# Antibody Fv variants against a RelE/ParE family toxin

The target is the toxin-antitoxin system toxin RelE/ParE family protein from Rhizobiaceae.

Target sequence: MKYTVRLSVAAQRDIDALVDYLVVHAGEPVAQAYIDRLQTFLKGFQSFPKRGTVRSEIRDGLRIVGFERSLSIAFTVKGETVYILRVMSGGQELRLYDE

Starting Fv, numbered sequentially along each chain: VH: QVELVQSGAEVKKPGESLKISCKGSGYTFTDYYLGWVRQAPGKGLEWMGEIDPEDGDAEYSPSFQGQVTISADKSISTAYLQWSSLKASDTAMYYCARRNKDTNSLDYWGQGTLVTVSS VL: DIALTQPASVSGSPGQSITISCTGTSSNIGNNDGVSWYQQHPGKAPKLMIYEVSKRPSGVSNRFSGSKSGNTASLTISGLQAEDEADYYCSSVENRLAALVFGGGTKLTVL

Backbone model:
Amino acid sequence: MKYTVRLSVAAQRDIDALVDYLVVHAGEPVAQAYIDRLQTFLKGFQSFPKRGTVRSEIRDGLRIVGFERSLSIAFTVKGETVYILRVMSGGQELRLYDE
Amino acid sequence: QVELVQSGAEVKKPGESLKISCKGSGYTFTDYYLGWVRQAPGKGLEWMGEIDPEDGDAEYSPSFQGQVTISADKSISTAYLQWSSLKASDTAMYYCARRNKDTNSLDYWGQGTLVTVSS
Amino acid sequence: DIALTQPASVSGSPGQSITISCTGTSSNIGNNDGVSWYQQHPGKAPKLMIYEVSKRPSGVSNRFSGSKSGNTASLTISGLQAEDEADYYCSSVENRLAALVFGGGTKLTVL
């Protein structure tokens, strides 16, 4: 029995922007390989949803986990669903309140 | 009563293939992940990976990715651990254990399958 | 790679209390509720003694208790008995991976 993983609209836009950036600056093969690894990492929430640093002082139930020392993924676990809220580069948490 | 019963001990040579099994009973097999844990002689426990028996999706520890295959047949409540080409360093005790996805504990364990790989 | 650090061995006399430590990092024990302890007697499969840091499965004696502080989890066995002589392993979810990690194990000797 797996947890459901859902991306918010903001998280999907974050990923789309990341893909566009990587294609321009590193080329399509590099961008595709990176996104494949990210998708595999996000799938891991299905079986291990409660990972990351708890940041309830920012938002109730908020968790943050790093990916390849380049991204911070903000998420929450409610019931049997993991909600991916943002996928951030550069470590800025201000984006958590935009959407 | 929850039980995990593993296949018997194996003595193999390097380069041979092997598939060992773990049969669950006393619970709904598809409600829990089924994990595999290696213990080399005189050494500690190592989590190898696990499978969701409902859909057959397996996940592996990075150390074991590409080294073994984990599979399951939910119709007979059985999980498998498989090598295509054994090495001497694969000599170990192999346990199956069921994982609760909410607590992340391995709450029931099989009796173990000793695999010996020697020339 | 992350390994949880346990002392190689601990010992105690019958009736005493002993504590086994398990030190990880903020990427596992420090920020995870999925911390467990397993007892393994020679030649036997491991048995779950503690889950979610401090909870006991049905049938496990209340002489076994667990806690954590910062990046260190602890298993405490009170009223030590000869049958407690075994190897003890901690485990945690590793937040950077979709994986469990174990400590190296601690041999408990009852003298």
């Amino acid at each position: 029995m797996k947890y459901t993983v859902r991306l918010s609209v903001a998280a999907q836009r974050d990923i789309d922007a990341l893909v566009d950036y990587l294609v321009v600056h590193a080329g399509e093969p590099v961008a595709q390989a990176y996104i494949d690894r990210l998708q595999t990492f996000l799938k891991g929430f299905q079986s291990f949803p409660k990972r990351g640093t708890v940041r309830s002082e920012i938002r109730d139930g908020l968790r943050i986990v790093g990916f390849e020392r380049s991204l911070s993924i903000a998420f929450t676990v409610k019931g049997e669903t993991v909600y991916i809220l943002r996928v951030m580069s550069g470590g800025q948490e201000l984006r958590l309140y935009d959407e | 009563q929850v039980e995990l019963v593993q296949s018997g001990a194996e003595v193999k040579k390097p380069g041979e293939s092997l598939k060992i099994s773990c049969k669950g009973s006393g619970y709904t097999f598809t409600d829990y992940y089924l994990g595999w844990v290696r213990q080399a002689p005189g050494k500690g426990l190592e989590w190898m990976g696990e499978i969701d028996p409902e859909d057959g999706d397996a996940e592996y520890s990075p150390s074991f990715q590409g080294q073994v295959t984990i599979s399951a047949d939910k119709s007979i409540s059985t999980a498998y651990l498989q090598w295509s080409s054994l090495k001497a360093s694969d000599t170990a005790m192999y346990y199956c254990a069921r994982r609760n996805k909410d607590t992340n504990s391995l709450d029931y364990w099989g009796q173990g399958t000793l695999v010996t790989v020697s020339s | 790679d992350i390994a949880l650090t346990q002392p190689a061995s601990v010992s105690g006399s019958p009736g005493q209390s002993i504590t086994i430590s398990c030190t990880g990092t903020s990427s596992n024990i420090g920020n995870n509720d999925g911390v467990s302890w397993y007892q393994q007697h020679p030649g036997k499969a491991p048995k779950l003694m503690i889950y979610e840091v401090s909870k006991r499965p049905s049938g496990v004696s209340n002489r076994f208790s667990g806690s954590k502080s910062g990046n260190t989890a602890s298993l405490t066995i009170s009223g030590l008995q000869a049958e407690d002589e075994a190897d003890y392993y901690c485990s945690s979810v590793e937040n950077r991976l979709a994986a469990l990690v174990f400590g190296g194990g601690t041999k408990l000797t009852v003298l």

All structures and outcomes below are computed predictions, and none has been measured in the laboratory.

## 1. Heavy-chain R99->T

With heavy-chain R99->T, predicted affinity is sharply down from the starting design, which is the first reference. In CDR-H3, the arginine hydrogen-bonds to the backbone of target S47 and lies against target F48. Threonine is probably too short to do the same, although the variant cannot be placed reliably on the target.

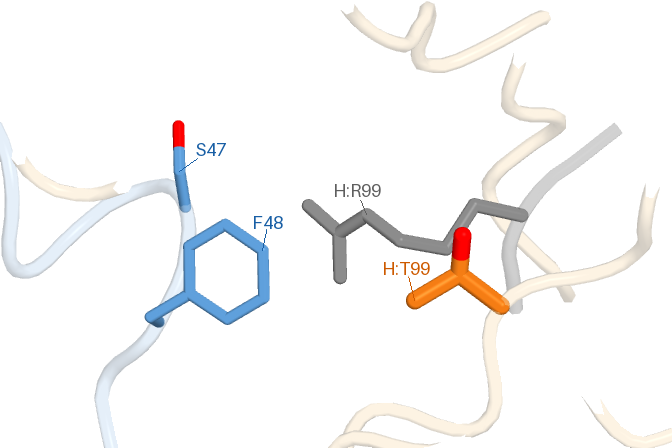
Heavy-chain R99->T near target S47 and F48, with the old side chain gray, the new one orange and target residues blue. In every panel, a dashed line is a polar contact in that particular model; some don't hold up in repeat predictions, and the text doesn't count them.

## 2. Heavy-chain R99->N

Predicted binding strength for the heavy-chain R99->N variant is far lower than for the reference. Its modelled placement is uncertain. Asparagine can donate hydrogen bonds but lacks arginine's reach and charge, which suggests that polarity alone is insufficient beside target S47 and F48.

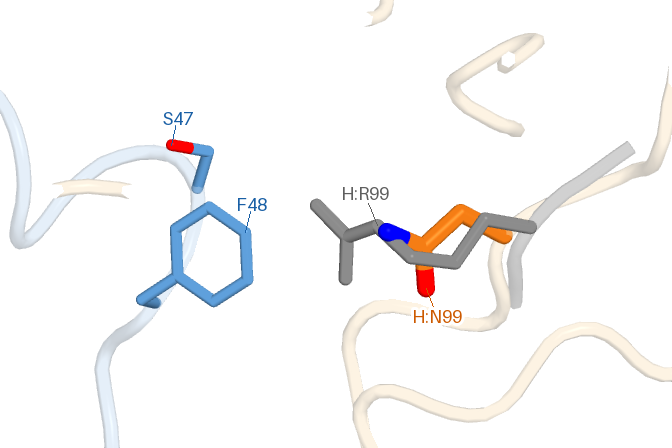
Heavy-chain R99->N near target S47 and F48.

## 3. Heavy-chain R99->P and light-chain N31->D

The variant with heavy-chain R99->P and light-chain N31->D is modelled as a worse binder than the reference. Proline makes no consistent contact, and heavy-chain Y33 and E59 also lose target S47. In CDR-L1, position 31 trades packing against target T53 for a backbone-to-backbone hydrogen bond with target G52. Losing the arginine is the likely cost, but the edits are not separated.

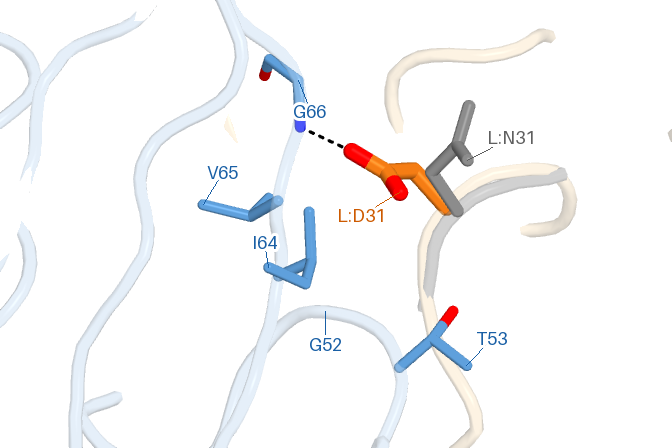
Light-chain N31->D near target G52, T53 and G66, with the old binder overlaid on the new pose.

## 4. Heavy-chain R99->Y

Against the reference, heavy-chain R99->Y is predicted to leave the Fv a poorer binder. The penalty is smaller than with threonine or asparagine. A large ring might replace some of arginine's packing against target F48, but no dependable structure is available to support this.

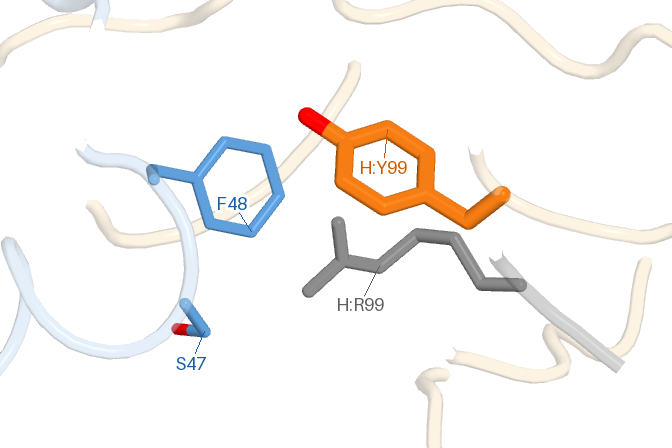
Heavy-chain R99->Y near target S47 and F48.

## 5. Heavy-chain Y33->S and light-chain R96->F

Heavy-chain Y33->S with light-chain R96->F is predicted to be affinity-neutral. In CDR-H1, serine gives up the tyrosine's contact with target S47. In CDR-L3, where arginine only grazes target F41, phenylalanine rests against target F67 and E68. The loss and gain may cancel, and the starting design remains the reference.

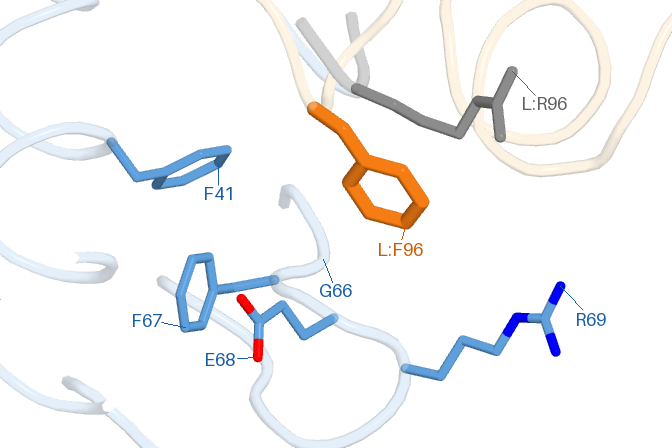
Light-chain R96->F near target F41, F67 and E68.

## 6. Light-chain N31->Q

With light-chain N31->Q, the modelled association with the target improves greatly. Asparagine packs against target T53, whereas glutamine hydrogen-bonds to the backbone of target G66 and pairs its own backbone with that of target G52. The extra methylene plausibly brings the amide within reach of G66. This design becomes the reference.

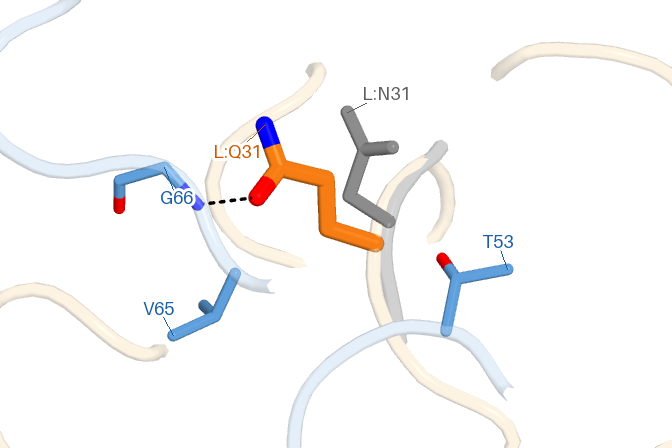
Light-chain N31->Q near target T53, V65 and G66, with the old binder overlaid on the new pose.

## 7. Heavy-chain D52->Y and N104->H

Heavy-chain D52->Y and N104->H together move predicted affinity up. In CDR-H2, tyrosine gives up a salt bridge to target K2 but lies along target M1 and K2, hydrogen-bonding to both backbones. In CDR-H3, histidine extends the asparagine's contact with target F48 to P49 and K50. Either ring could help by covering more surface, and both are carried into the new reference.

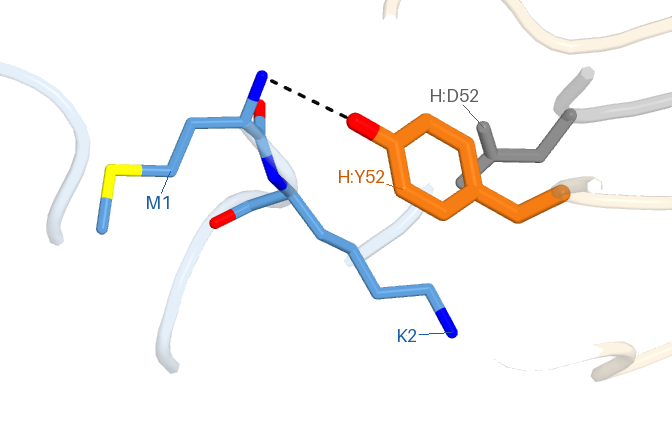
Heavy-chain D52->Y near target M1 and K2.

## 8. Heavy-chain D102->T and light-chain R96->Y

Computed binding strength for heavy-chain D102->T with light-chain R96->Y is about level with the reference. Threonine preserves the CDR-H3 hydrogen bond to target Y3 and adds contact with target K50. Tyrosine settles against target F41, F67 and E68 and bonds to the E68 backbone. These added contacts bring no evident benefit, and neither edit is kept.

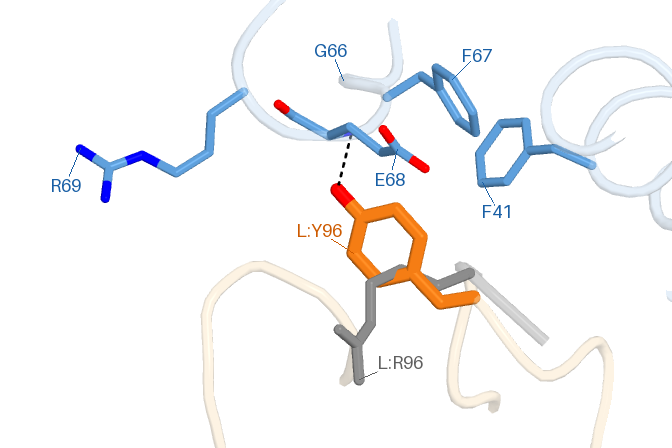
Light-chain R96->Y near target F41, F67 and E68.

## 9. Light-chain N95->Q and A98->I

The variant with light-chain N95->Q and A98->I looks neither better nor worse than the reference in the predictions. Both sites lie in CDR-L3. Glutamine retains packing against target F41 and R51 but loses a backbone hydrogen bond to R51. Isoleucine widens the alanine's contact with target G44 to T40, K43 and F48. Opposing effects are possible, and the reference is unchanged.

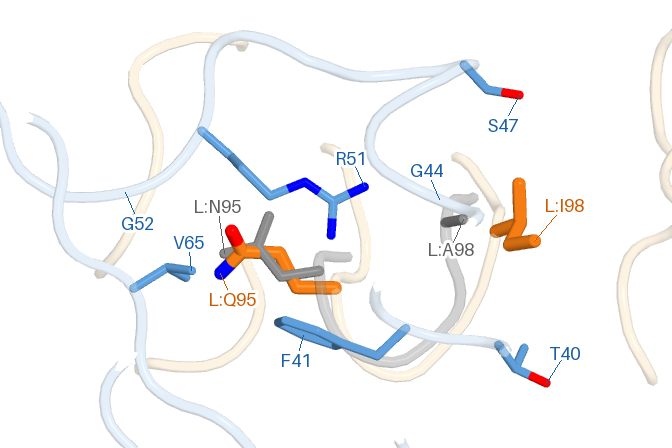
Light-chain N95->Q and A98->I near target T40, F41, G44 and R51.

## 10. Heavy-chain Y33->L

Relative to the reference, heavy-chain Y33->L is expected to give a poorer binder. Tyrosine contacts both target K2 and S47, while leucine only brushes S47. The shorter, branched side chain apparently cannot span the surface that the ring covers in this reference.

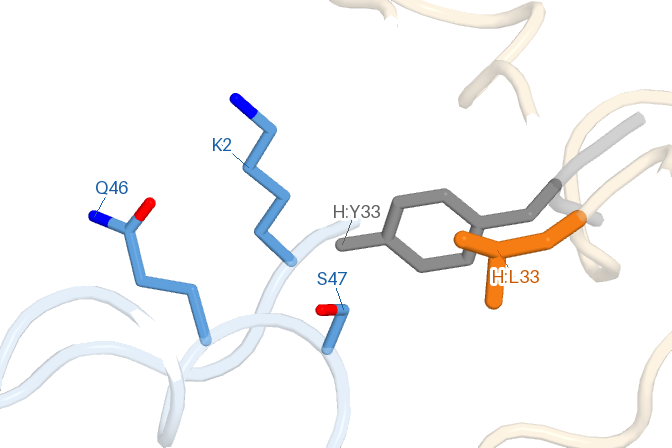
Heavy-chain Y33->L near target K2, Q46 and S47.

## 11. Light-chain N32->D

The predictions class light-chain N32->D as affinity-neutral. This CDR-L1 residue loses its packing against target R51 and makes only glancing contact with target K50, while neighbouring light-chain D33 gains a salt bridge to target R63. The basic surroundings may explain why an acid is tolerated. The reference stays as it is.

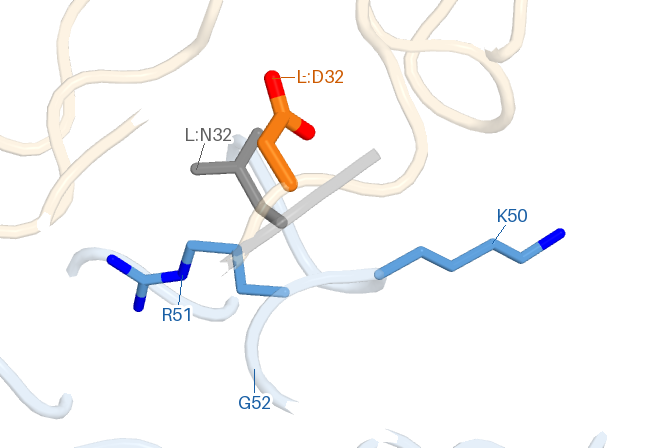
Light-chain N32->D near target K50, R51 and G52.

## 12. Heavy-chain D55->Y and light-chain R96->V

With heavy-chain D55->Y and light-chain R96->V, the predicted association holds. In CDR-H2, tyrosine replaces a salt bridge to target K2 with packing against the same lysine, perhaps an even trade. Valine has no lasting contact, but the arginine it replaces scarcely reaches target F41. Neither edit is carried forward.

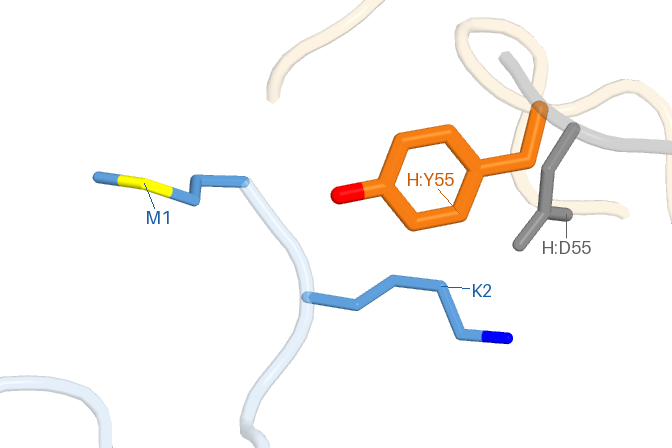
Heavy-chain D55->Y near target M1 and K2.

## 13. Heavy-chain Y33->F and K101->Q

Heavy-chain Y33->F and K101->Q bring predicted affinity down. Phenylalanine, lacking the hydroxyl, keeps target S47 but loses K2. In CDR-H3, glutamine still engages target M1 but gives up the lysine's contact with target Y3 and its salt bridge to E80. Either edit could be responsible.

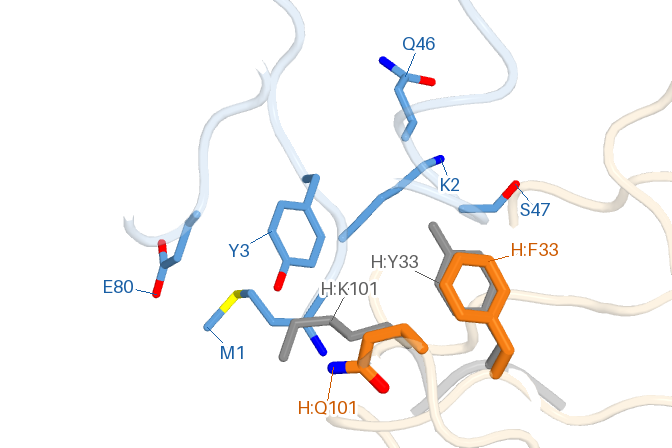
Heavy-chain Y33->F and K101->Q near target M1, K2, Y3, S47 and E80.

## 14. Heavy-chain R99->N and light-chain R96->G

Modelled binding strength for heavy-chain R99->N with light-chain R96->G is far below that of the reference. Asparagine loses the hydrogen bond to the target S47 backbone and most of the contact with F48. Light-chain position 96 only skims target F41 before and after. Since R99->N alone is similarly damaging in design 2, it probably accounts for the drop.

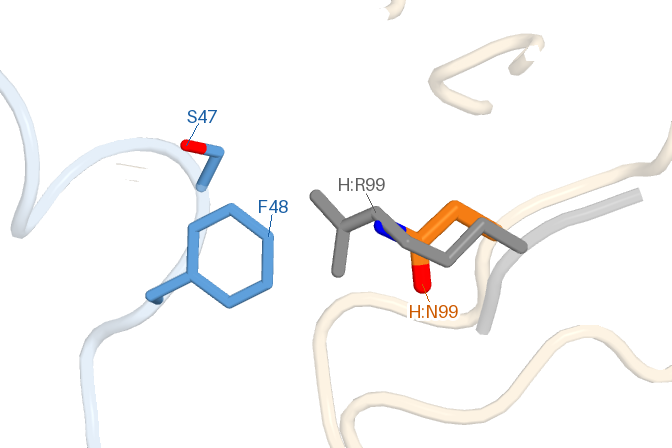
Heavy-chain R99->N near target S47 and F48.

## 15. Heavy-chain Y52->D and light-chain N95->H

The variant with heavy-chain Y52->D and light-chain N95->H is modelled as a much worse binder than the reference. Aspartate regains its salt bridge to target K2 but loses the hydrogen bonds to the M1 and K2 backbones. Histidine keeps the asparagine's contacts with target F41 and R51 and adds V65. The contacts alone do not explain so large a fall.

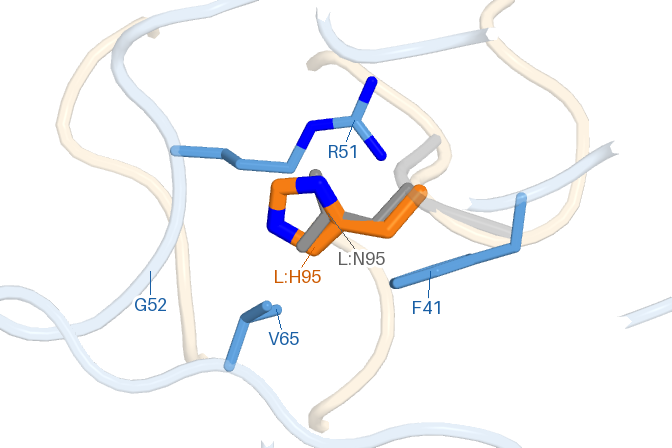
Light-chain N95->H near target F41, R51 and V65.

## 16. Heavy-chain Y52->D

Against the reference, heavy-chain Y52->D alone is predicted to leave binding essentially unchanged. The salt bridge to target K2 seems to compensate for the tyrosine's hydrogen bonds to the target backbone. By inference, heavy-chain N104->H is the likelier source of the gain in design 7, and light-chain N95->H, alone or in combination, of the loss in design 15. The reference keeps its tyrosine.

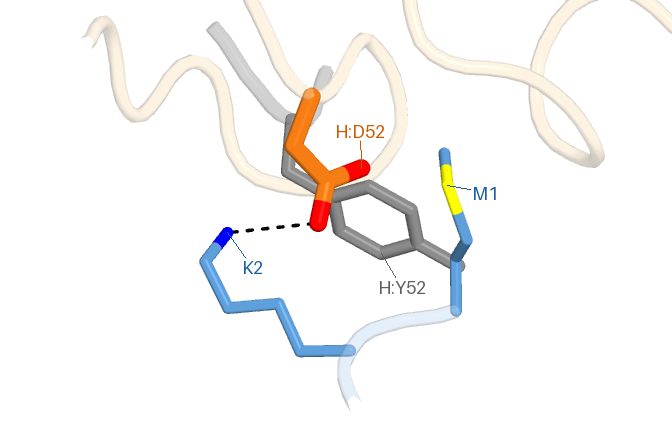
Heavy-chain Y52->D near target M1 and K2.

## 17. Light-chain N95->L

Light-chain N95->L is predicted to be affinity-enhancing. Leucine sits against target F41 and R51, as asparagine does, though the backbone hydrogen bond to R51 is lost. An aliphatic side chain may suit the phenyl ring and the arginine's hydrocarbon stem better than a polar one does. Heavy-chain D102 also gains a salt bridge to target K50. This design becomes the reference.

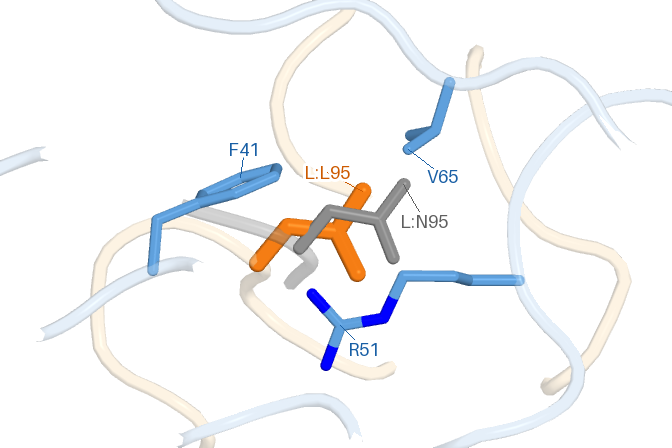
Light-chain N95->L near target F41, R51 and V65.

## 18. Light-chain N32->D and A98->I

With light-chain N32->D and A98->I, the computed association improves. Aspartate again exchanges packing against target R51 for marginal contact with K50. Where alanine hardly reaches target G44 and F48, isoleucine packs against both, along with T40 and K43. Filling the space over this helical glycine is a plausible cause, as N32->D alone is neutral on an earlier reference. However, A98->I is never tested alone, and its pairing in design 9 is neutral. Both edits are kept.

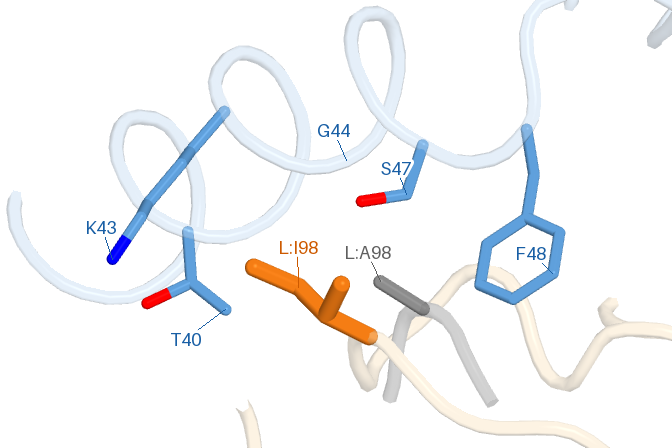
Light-chain A98->I near target T40, K43, G44 and F48.

## Final design and what the target favors

Design 18 is the best overall and is predicted to bind far better than the start. It carries heavy-chain D52->Y and N104->H and light-chain N31->Q, N32->D, N95->L and A98->I.

Final sequence: VH: QVELVQSGAEVKKPGESLKISCKGSGYTFTDYYLGWVRQAPGKGLEWMGEIYPEDGDAEYSPSFQGQVTISADKSISTAYLQWSSLKASDTAMYYCARRNKDTHSLDYWGQGTLVTVSS VL: DIALTQPASVSGSPGQSITISCTGTSSNIGQDDGVSWYQQHPGKAPKLMIYEVSKRPSGVSNRFSGSKSGNTASLTISGLQAEDEADYYCSSVELRLIALVFGGGTKLTVL

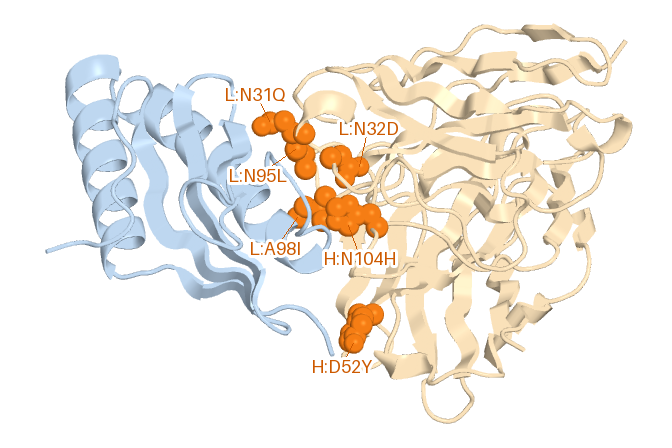
The final complex, with the target pale blue, the binder pale orange and side chains that differ from the start shown as orange spheres.

The final interface is modelled with confidence and centres on target F48, which is surrounded by heavy-chain R99 and H104 and light-chain V93, I98 and L100. The predictions most strongly favor two long polar side chains that reach the target backbone: arginine at heavy-chain 99, for target S47, and glutamine at light-chain 31, for target G66. They also favor leucine at light-chain 95, against target F41 and R51. Isoleucine at light-chain 98 and histidine at heavy-chain 104 appear useful, though the evidence comes from paired edits.

Near the target's N terminus, the predictions favor keeping tyrosine at heavy-chain 33 and, less certainly, lysine at heavy-chain 101. Heavy-chain 52 accepts either aspartate or tyrosine beside target K2, as heavy-chain 55 appears to, and extra aromatic contact at light-chain 96 shows no clear advantage. The predictions argue most firmly against replacing heavy-chain R99, and also against leucine at heavy-chain 33 and, by inference, histidine at light-chain 95.